Side-chain changes in a minibinder against a pyridoxamine 5'-phosphate oxidase family protein

A protein surface that mixes aromatic rings with charged and hydrogen-bonding groups poses a particular chemical problem: a binder must shield the rings from water without leaving the polar groups buried and unpartnered. The site considered here is such a surface, formed from helices, strands and loops of a pyridoxamine 5'-phosphate oxidase family protein from Candidatus Binatus sp. All the structures and outcomes that follow are model predictions, and none comes from an experiment.

The target sequence, which may represent one domain of the protein, is: MEAAQKDRVAAMLAEVQVAILVTQGDQWPTATMQAFAETPEFDLLFIMNDTTEKFQNLLKHPHVTVFLDAREKGKVETFEISRLLIQGVAIEVERESAEWDAMKAVFLKKSPFEAPFFKFPTLRMMRVRPKRLSYAGADRVAFKVEF

The starting design, a minibinder of 92 residues, is: SEEEERNAIAGKELKALAKELRAVALGPEDDQAKARELLQQMKDILEATSGFYFDIWIDLTAIIGETKNEKIAELIFNFPFDNESKLFGLSS

Here is the predicted structure of the unmutated complex.
């Protein structure tokens, strides 16, 4: 990934607070709107209750699609909206690990409102490692990256 | 429209129930049965409406963070709301 491409992806991830997480169900995919946080390596962090369909899907099918856009800052009438699609593999962050503590801090810096959920033992955190991404900017710059 | 009025009425009902739930959760009594009854009433309204009520999700999250009653907090967090599009975040 070139430095300019990295800068665009990083800027968009920092700007957008909510993404759509798509998980594979047995019959239908499940799409949910979720708060997320990014790492410098462009891993995406999601939290969820372990009783949810999306979590159960991830136990069976760890490949996910993540979609986000900056429509609030774009021009909808001319489709001048930055968009990012990330396909990757979800790996659970183990509770009571150093990674859990570090990733909790990253997540709550971006989404402090969700701090109360961390007191529950049923809360799980998934770290999505990107395998490929597609970027399309409001300024019509577009590129694809394989990891 | 009639649907818009219905959704507005449901929104007011949900806010009132969230206020009652807050009073139960922050009150001195461990009234889990009342909390569950209020949550079920909220779920029933959500299933009967086409509206989207993110402010109710905010209210429920705030109650979870503010209460000292860990059992009621866990009950709210785990409550099975079936339609995420109507109430973002807690159960799907």
């Amino acid at each position: 990934m070139e430095a300019a491409q990295k800068d665009r992806v990083a800027a968009m991830l920092a700007e957008v607070q909510v993404a759509i997480l798509v998980t594979q169900g047995d019959q239908w995919p499940t799409a949910t709107m979720q708060a997320f946080a990014e790492t410098p390596e462009f891993d995406l962090l999601f939290i969820m209750n372990d009783t949810t369909e999306k979590f159960q899907n991830l136990l069976k099918h760890p490949h996910v699609t993540v979609f986000l856009d900056a429509r609030e800052k774009g021009k909808v009438e001319t489709f001048e909206i930055s968009r990012l699609l990330i396909q990757g593999v979800a790996i659970e962050v183990e509770r009571e690990s150093a990674e859990w503590d570090a990733m909790k801090a990253v997540f709550l810096k971006k989404s402090p409102f969700e701090a109360p959920f961390f007191k529950f033992p049923t809360l799980r955190m998934m770290r999505v490692r990107p395998k490929r991404l597609s970027y399309a900017g409001a300024d019509r710059v577009a590129f694809k990256v394989e990891f | 429209s009639e649907e818009e009025e219905r959704n507005a009425i449901a929104g007011k009902e949900l806010k009132a129930l969230a206020k009652e739930l807050r009073a139960v959760a922050l009150g001195p009594e461990d009234d889990q049965a009342k909390a569950r009854e209020l949550l079920q009433q909220m779920k029933d309204i959500l299933e009967a409406t086409s509206g989207f009520y993110f402010d109710i999700w905010i209210d429920l999250t705030a109650i979870i963070g503010e209460t000292k009653n860990e059992k009621i907090a866990e009950l709210i967090f785990n409550f099975p709301f079936d339609n995420e599009s109507k109430l973002f975040g807690l159960s799907s």

In the starting model, the binder's third helix lays W57, I58, T61 and I64 along the target's stretch from F113 to F120. Its fourth helix brings A73, E74, F77 and N78 to the target's N49, F117, F120 and L123, and the backbone of its terminal S92 forms a hydrogen bond with the target's K54. Each mutant is made from, and compared with, the best design so far, here called the template.

The change F77->V is predicted to be highly unfavorable for binding. In the template, F77 projects from the fourth helix and lies against the target's N49, F117, F120 and L123, a largely hydrophobic setting well suited to a phenyl ring. With valine, no reliable bound arrangement emerges. The short side chain probably cannot reach across the space that the ring fills.

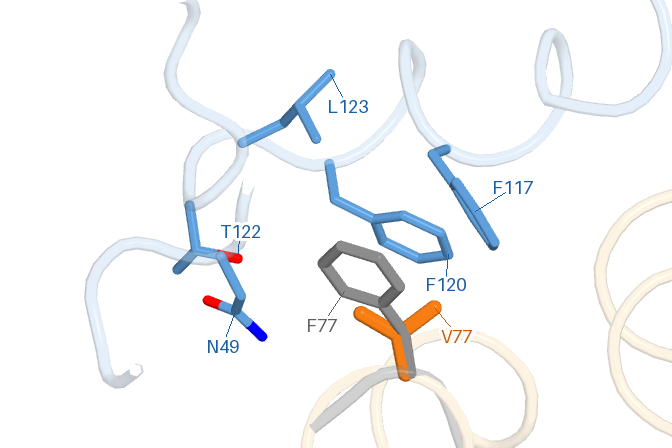
F77->V, with the mutant laid onto the earlier design's pose, showing the old side chain in gray, the new one in orange and the target's N49, F117, F120, T122 and L123 in blue. These views use one predicted model apiece and draw its polar contacts as dashes; the discussion ignores those that don't recur across predictions.

With Y53->F, the binder is expected to bind about as strongly as the template. Position 53 lies in a loop and makes no lasting contact with the target as either residue. The tyrosine hydroxyl therefore seems to contribute little, but its removal offers no advantage, and the template is kept.

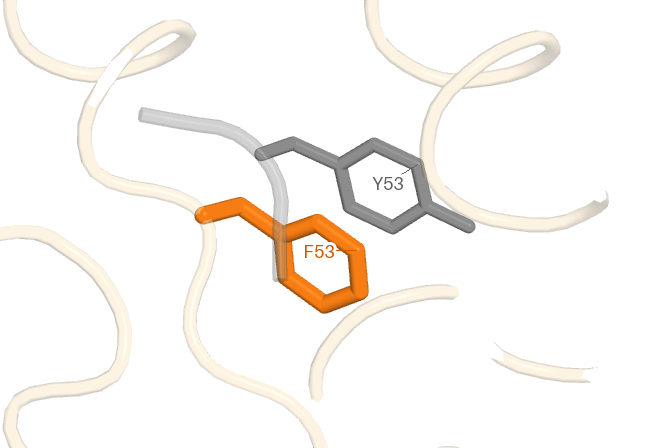
Y53->F, with no target residue near enough to be drawn.

Mutant F77->I shows greatly diminished binding in the prediction. The ring's contacts with the target's N49, F117, F120 and L123 again give way to a complex that cannot be modelled with confidence. Isoleucine is larger than valine and strongly hydrophobic, so the result suggests that hydrophobicity alone is insufficient and that the breadth and flatness of the ring matter.

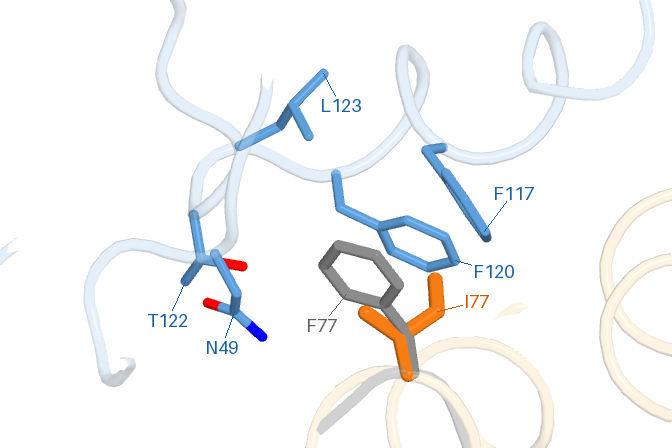
F77->I, with the mutant laid onto the earlier design's pose, beside the target's N49, F117, F120, T122 and L123.

In the L75->I mutant, the computed hold on the target is essentially unchanged. Although position 75 belongs to the same helix as F77, neither leucine nor isoleucine engages the target from there. An exchange of isomers outside the contact surface has little to disturb.

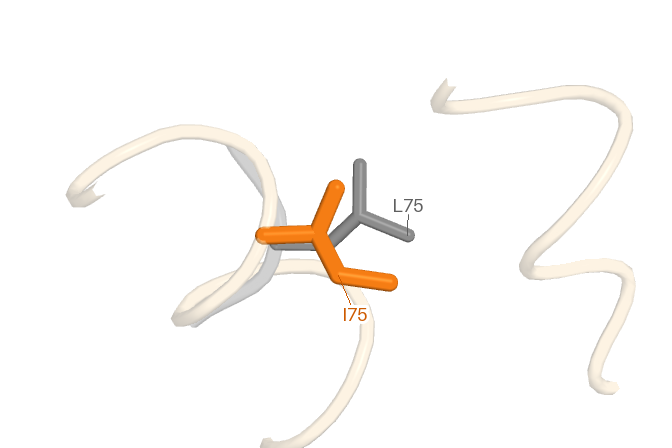
L75->I, with no target residue within drawing range.

Next to the template, the S91->L mutant is predicted to bind about equally well. S91, in the binder's tail, only grazes the target's T52, and leucine finds no stable partner in its place. A larger hydrophobic group is presumably of little use without a surface to settle against.

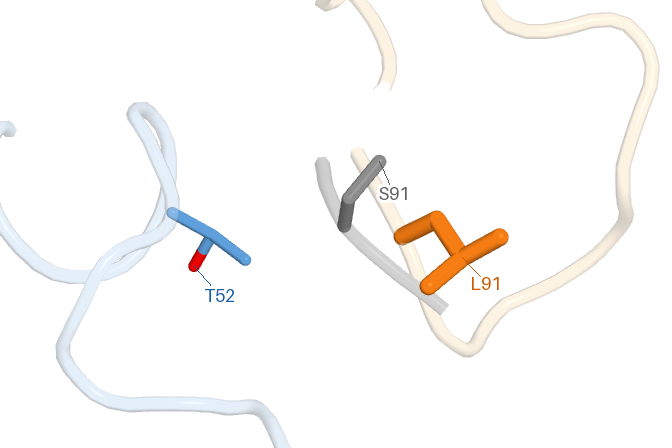
S91->L near the target's T52.

The change I64->V is computed to be unfavorable. I64, on the third helix, rests its side chain against the target's F120 and makes a backbone hydrogen bond to the target's K119, whereas the valine mutant has no dependable placement. Since valine offers the same backbone groups, the likelier cause is the missing carbon, which may help to seat the helix against F120.

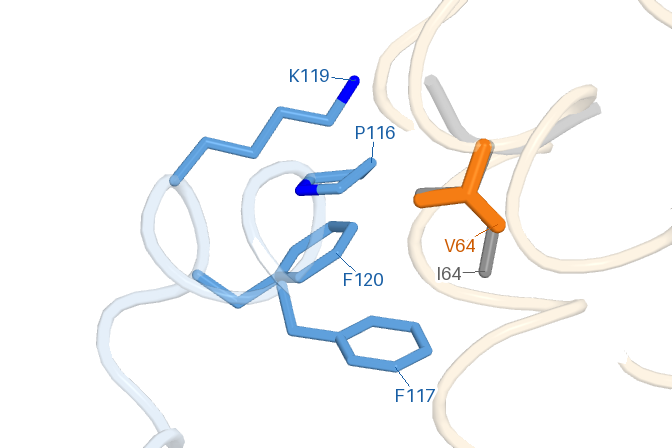
I64->V with the target's P116, F117, K119 and F120.

With P80->L, the binder is predicted to bind far more strongly than the template. The proline, in the fourth helix, has no persistent contact with the target, while leucine reaches the ring of the target's F117. The surrounding interface shifts as well: the binder's I64 gains contact with P116 and F117, and its F81 with M48, although its W57 no longer lies against F113 and E114. Leucine supplies a nonpolar surface suited to an aromatic partner and restores the backbone amide hydrogen that proline lacks, so both better burial of F117 and a more regular helix may contribute. This mutant becomes the template.

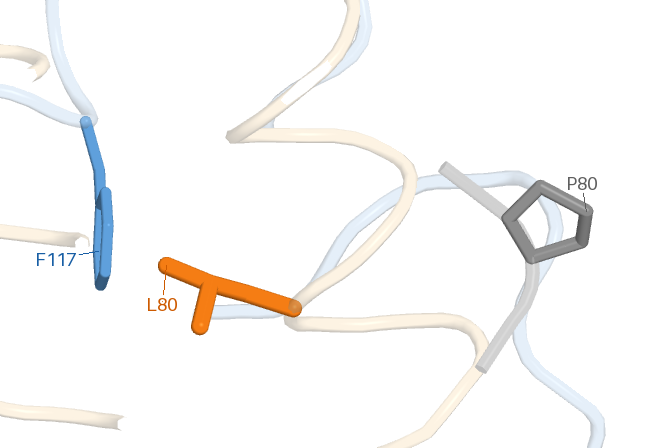
P80->L beside the target's F117, with the old binder laid onto the new pose.

Mutant A62->Q has its predicted binding roughly preserved. Alanine at this third-helix position stays clear of the target, and the longer glutamine just brushes the target's F113. Elsewhere, the binder's L90 loses contact with the target's M33. Either these differences are minor or they offset each other, and the change is not retained.

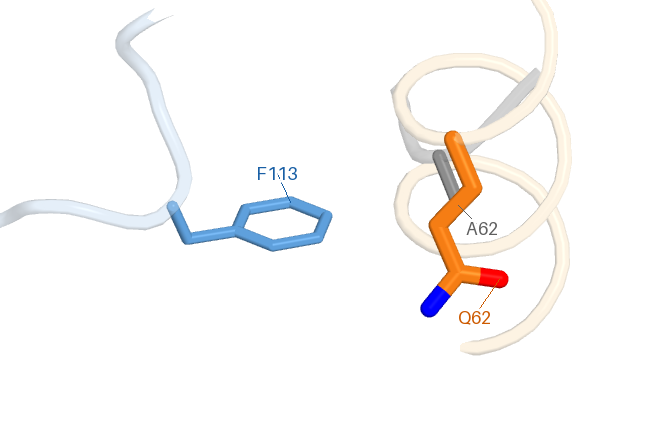
A62->Q near the target's F113.

In the F77->H mutant, the modelled hold on the target is much weaker. Histidine keeps a flat aromatic ring, yet no trustworthy complex remains to show it among the target's N49, F117, F120 and L123. Its ring is smaller and carries nitrogens that are costly to bury without partners. Taken with valine and isoleucine, it suggests that the position needs size, flatness and nonpolar character together.

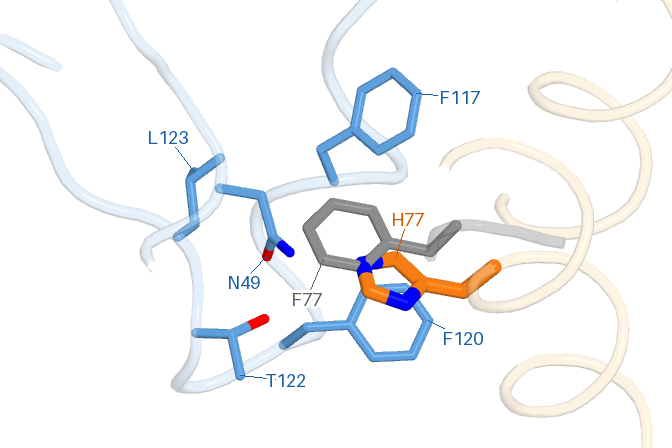
F77->H with the target's N49, F117, F120, T122 and L123.

Compared with the template, the F88->M mutant is expected to bind about as well. Both side chains, late in the fourth helix, make only glancing contact with the target's M33. A flexible thioether can apparently stand in for a ring where so little surface is shared.

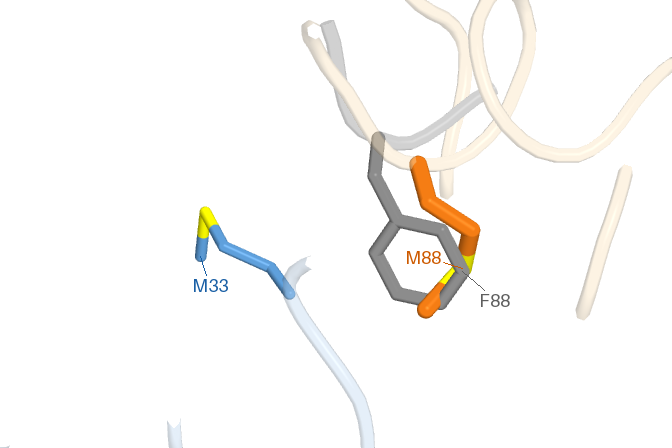
F88->M near the target's M33.

The change F81->T is unfavorable in the prediction. F81, on the fourth helix, spans the target's M48, N49, T52 and F117, whereas threonine reaches only N49, with which it forms a hydrogen bond. The binder's N78 loses its own hydrogen bond to N49, its F77 leaves L123, and its E70 gives up a salt bridge with K119, although I64 gains contact with that lysine. The new polar interaction seems a poor exchange for a ring that links separate segments of the target.

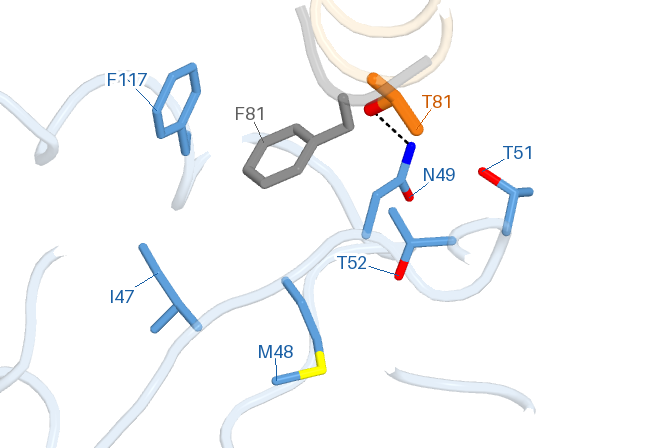
F81->T among the target's I47, M48, N49, T51, T52 and F117.

With K86->L, the binder is computed to bind more strongly than the template. Neither residue at this fourth-helix position holds a contact with the target, so there is no direct explanation. Elsewhere, the binder's F54 comes to rest against the target's F113, while its L90 withdraws from T32 and M33. Replacing a charged side chain with leucine may alter the binder's own packing and hence how it sits, but this is conjecture. The mutant, carrying both L80 and L86, becomes the template.

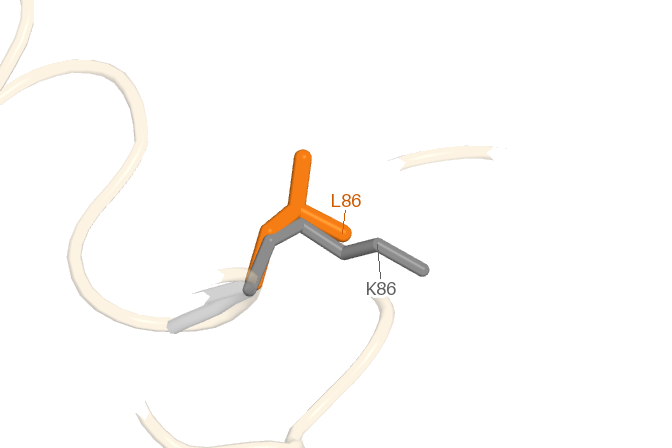
K86->L, with no target residue close enough to appear.

Mutant D55->E retains approximately the template's predicted binding. The change lengthens an acidic side chain on the third helix and conserves its charge. Neither form has a regular partner on the target, which is consistent with the lack of effect.

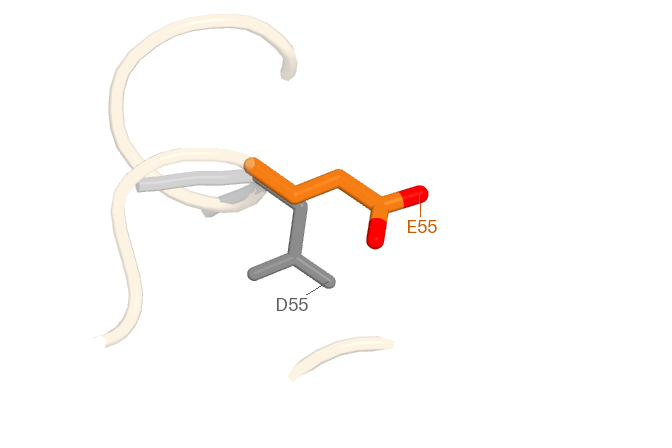
D55->E, with no target residue near enough to be shown.

In the L80->K mutant, the predicted hold on the target is far weaker. Lysine still lies against the target's F117, as its hydrocarbon stem allows, but the binder's F54 loses F113, and its T61 and I64 both lose P116. A charged amine is probably ill suited to this nonpolar neighborhood. Since lysine also has a backbone amide hydrogen and favors helices, the advantage of leucine seems to involve its side chain as well as the removal of proline.

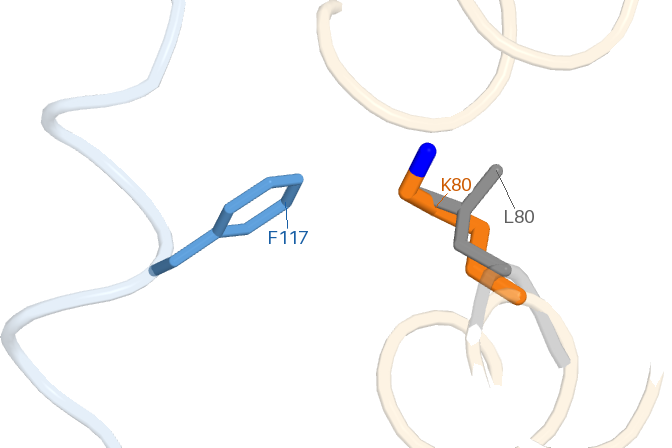
L80->K beside the target's F117.

Relative to the template, the G65->W mutant is modelled to bind far worse. G65, on the third helix, only skims the target's P116. Tryptophan spreads over the target's F113, A115 and P116 and forms a hydrogen bond to the backbone of F113. The binder's I58 and T61 also gain contact with F113, but F54 loses it, and T61 leaves P116. The added contacts do not account for the outcome; one possibility is that the bulky indole displaces a helix that glycine allows to lie close.

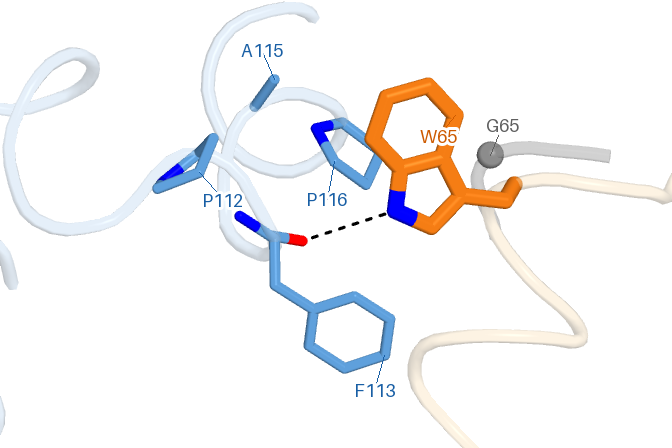
G65->W with the target's P112, F113, A115 and P116.

The change R36->K is predicted to have no appreciable effect. It exchanges one positive side chain for another on the binder's second helix, where neither engages the target, and the template stands.

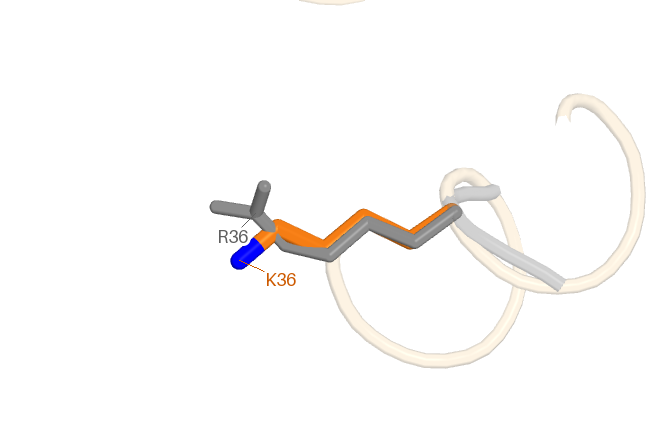
R36->K, with no target residue lying close enough to be drawn.

With F81->L, the binder is expected to bind much more weakly than the template. Leucine keeps contact with the target's N49 and F117 but falls short of M48 and T52. The binder's F88 settles against M33, while its F54 loses F113. Both replacements at position 81 thus give up M48 and T52, which suggests that the full reach of the ring is needed. The contacts do not make clear why leucine costs more than threonine.

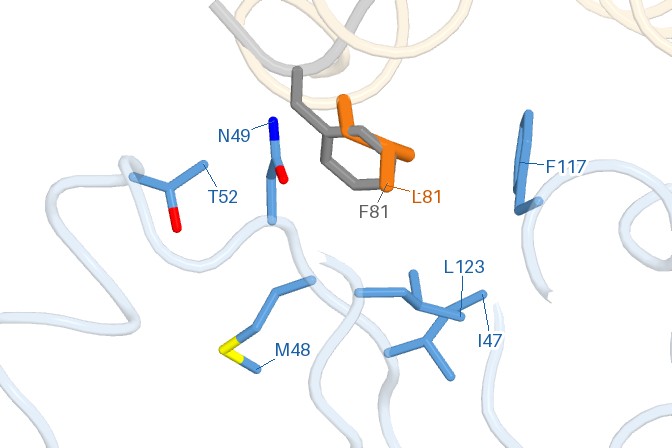
F81->L among the target's I47, M48, N49, T52, F117 and L123.

Mutant E70->K shows diminished binding in the model. E70, early in the fourth helix, forms a salt bridge with the target's K119, and the substituted lysine keeps no contact with the target. Reversing the charge removes an attraction and may add repulsion, either of which could explain the loss.

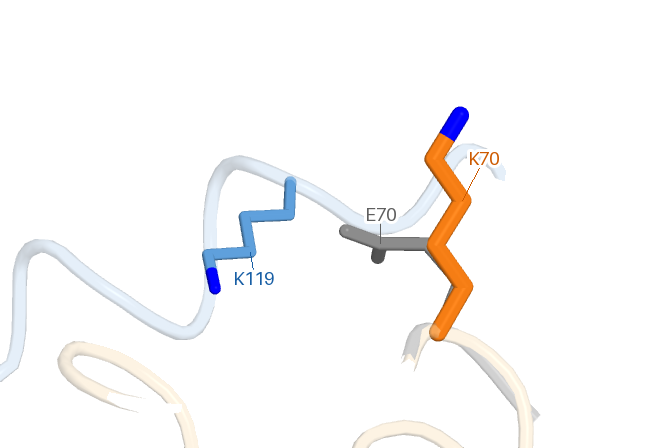
E70->K near the target's K119.

The best design overall carries P80->L and K86->L. It is predicted to bind far better than the starting design, and its interface is modelled with confidence.

Its sequence is: SEEEERNAIAGKELKALAKELRAVALGPEDDQAKARELLQQMKDILEATSGFYFDIWIDLTAIIGETKNEKIAELIFNFLFDNESLLFGLSS

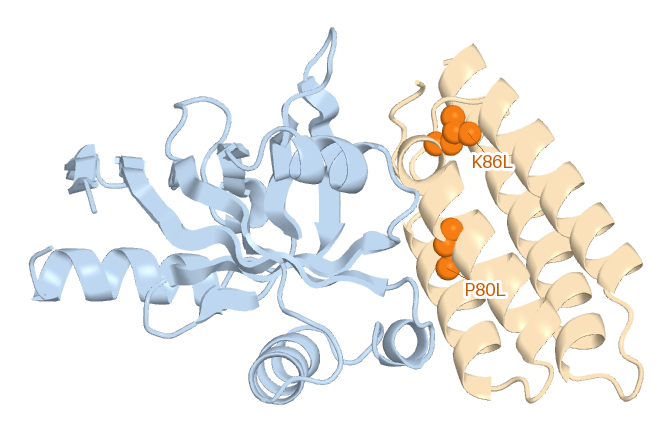
The whole final complex, with the target in pale blue, the binder in pale orange and the side chains that differ from the start as orange spheres.

The predictions favor a binder that surrounds the target's F117 and covers the neighboring P116 and F120 with closely fitted, mostly nonpolar side chains. On the binder's fourth helix, this means phenylalanine at 77, reaching N49, F117, F120 and L123; leucine at 80, against F117; and phenylalanine at 81, extending to M48 and T52. On the third helix, it means the full length of isoleucine at 64 and room for a close approach at 65, where glycine is preferred to tryptophan. Leucine at 86 is also favored, apparently indirectly. The binder's F54, W57, T61 and E74 complete the cover over F113, P116, F117 and F120, though none is varied here.

Around this core, the models favor an acid at binder position 70, paired with the target's K119. They also show binder E84 paired with K54, and hydrogen bonds from binder N78 to N49 and from binder W57 to E114, whose separate contributions are untested. The substitutions tried at binder positions 36, 53, 55, 62, 75, 88 and 91 make little predicted difference. What the predictions disfavor is a smaller or more polar side chain at 77 or 81, a shorter one at 64, proline or lysine at 80, a bulky ring at 65, and a positive charge facing the target's K119.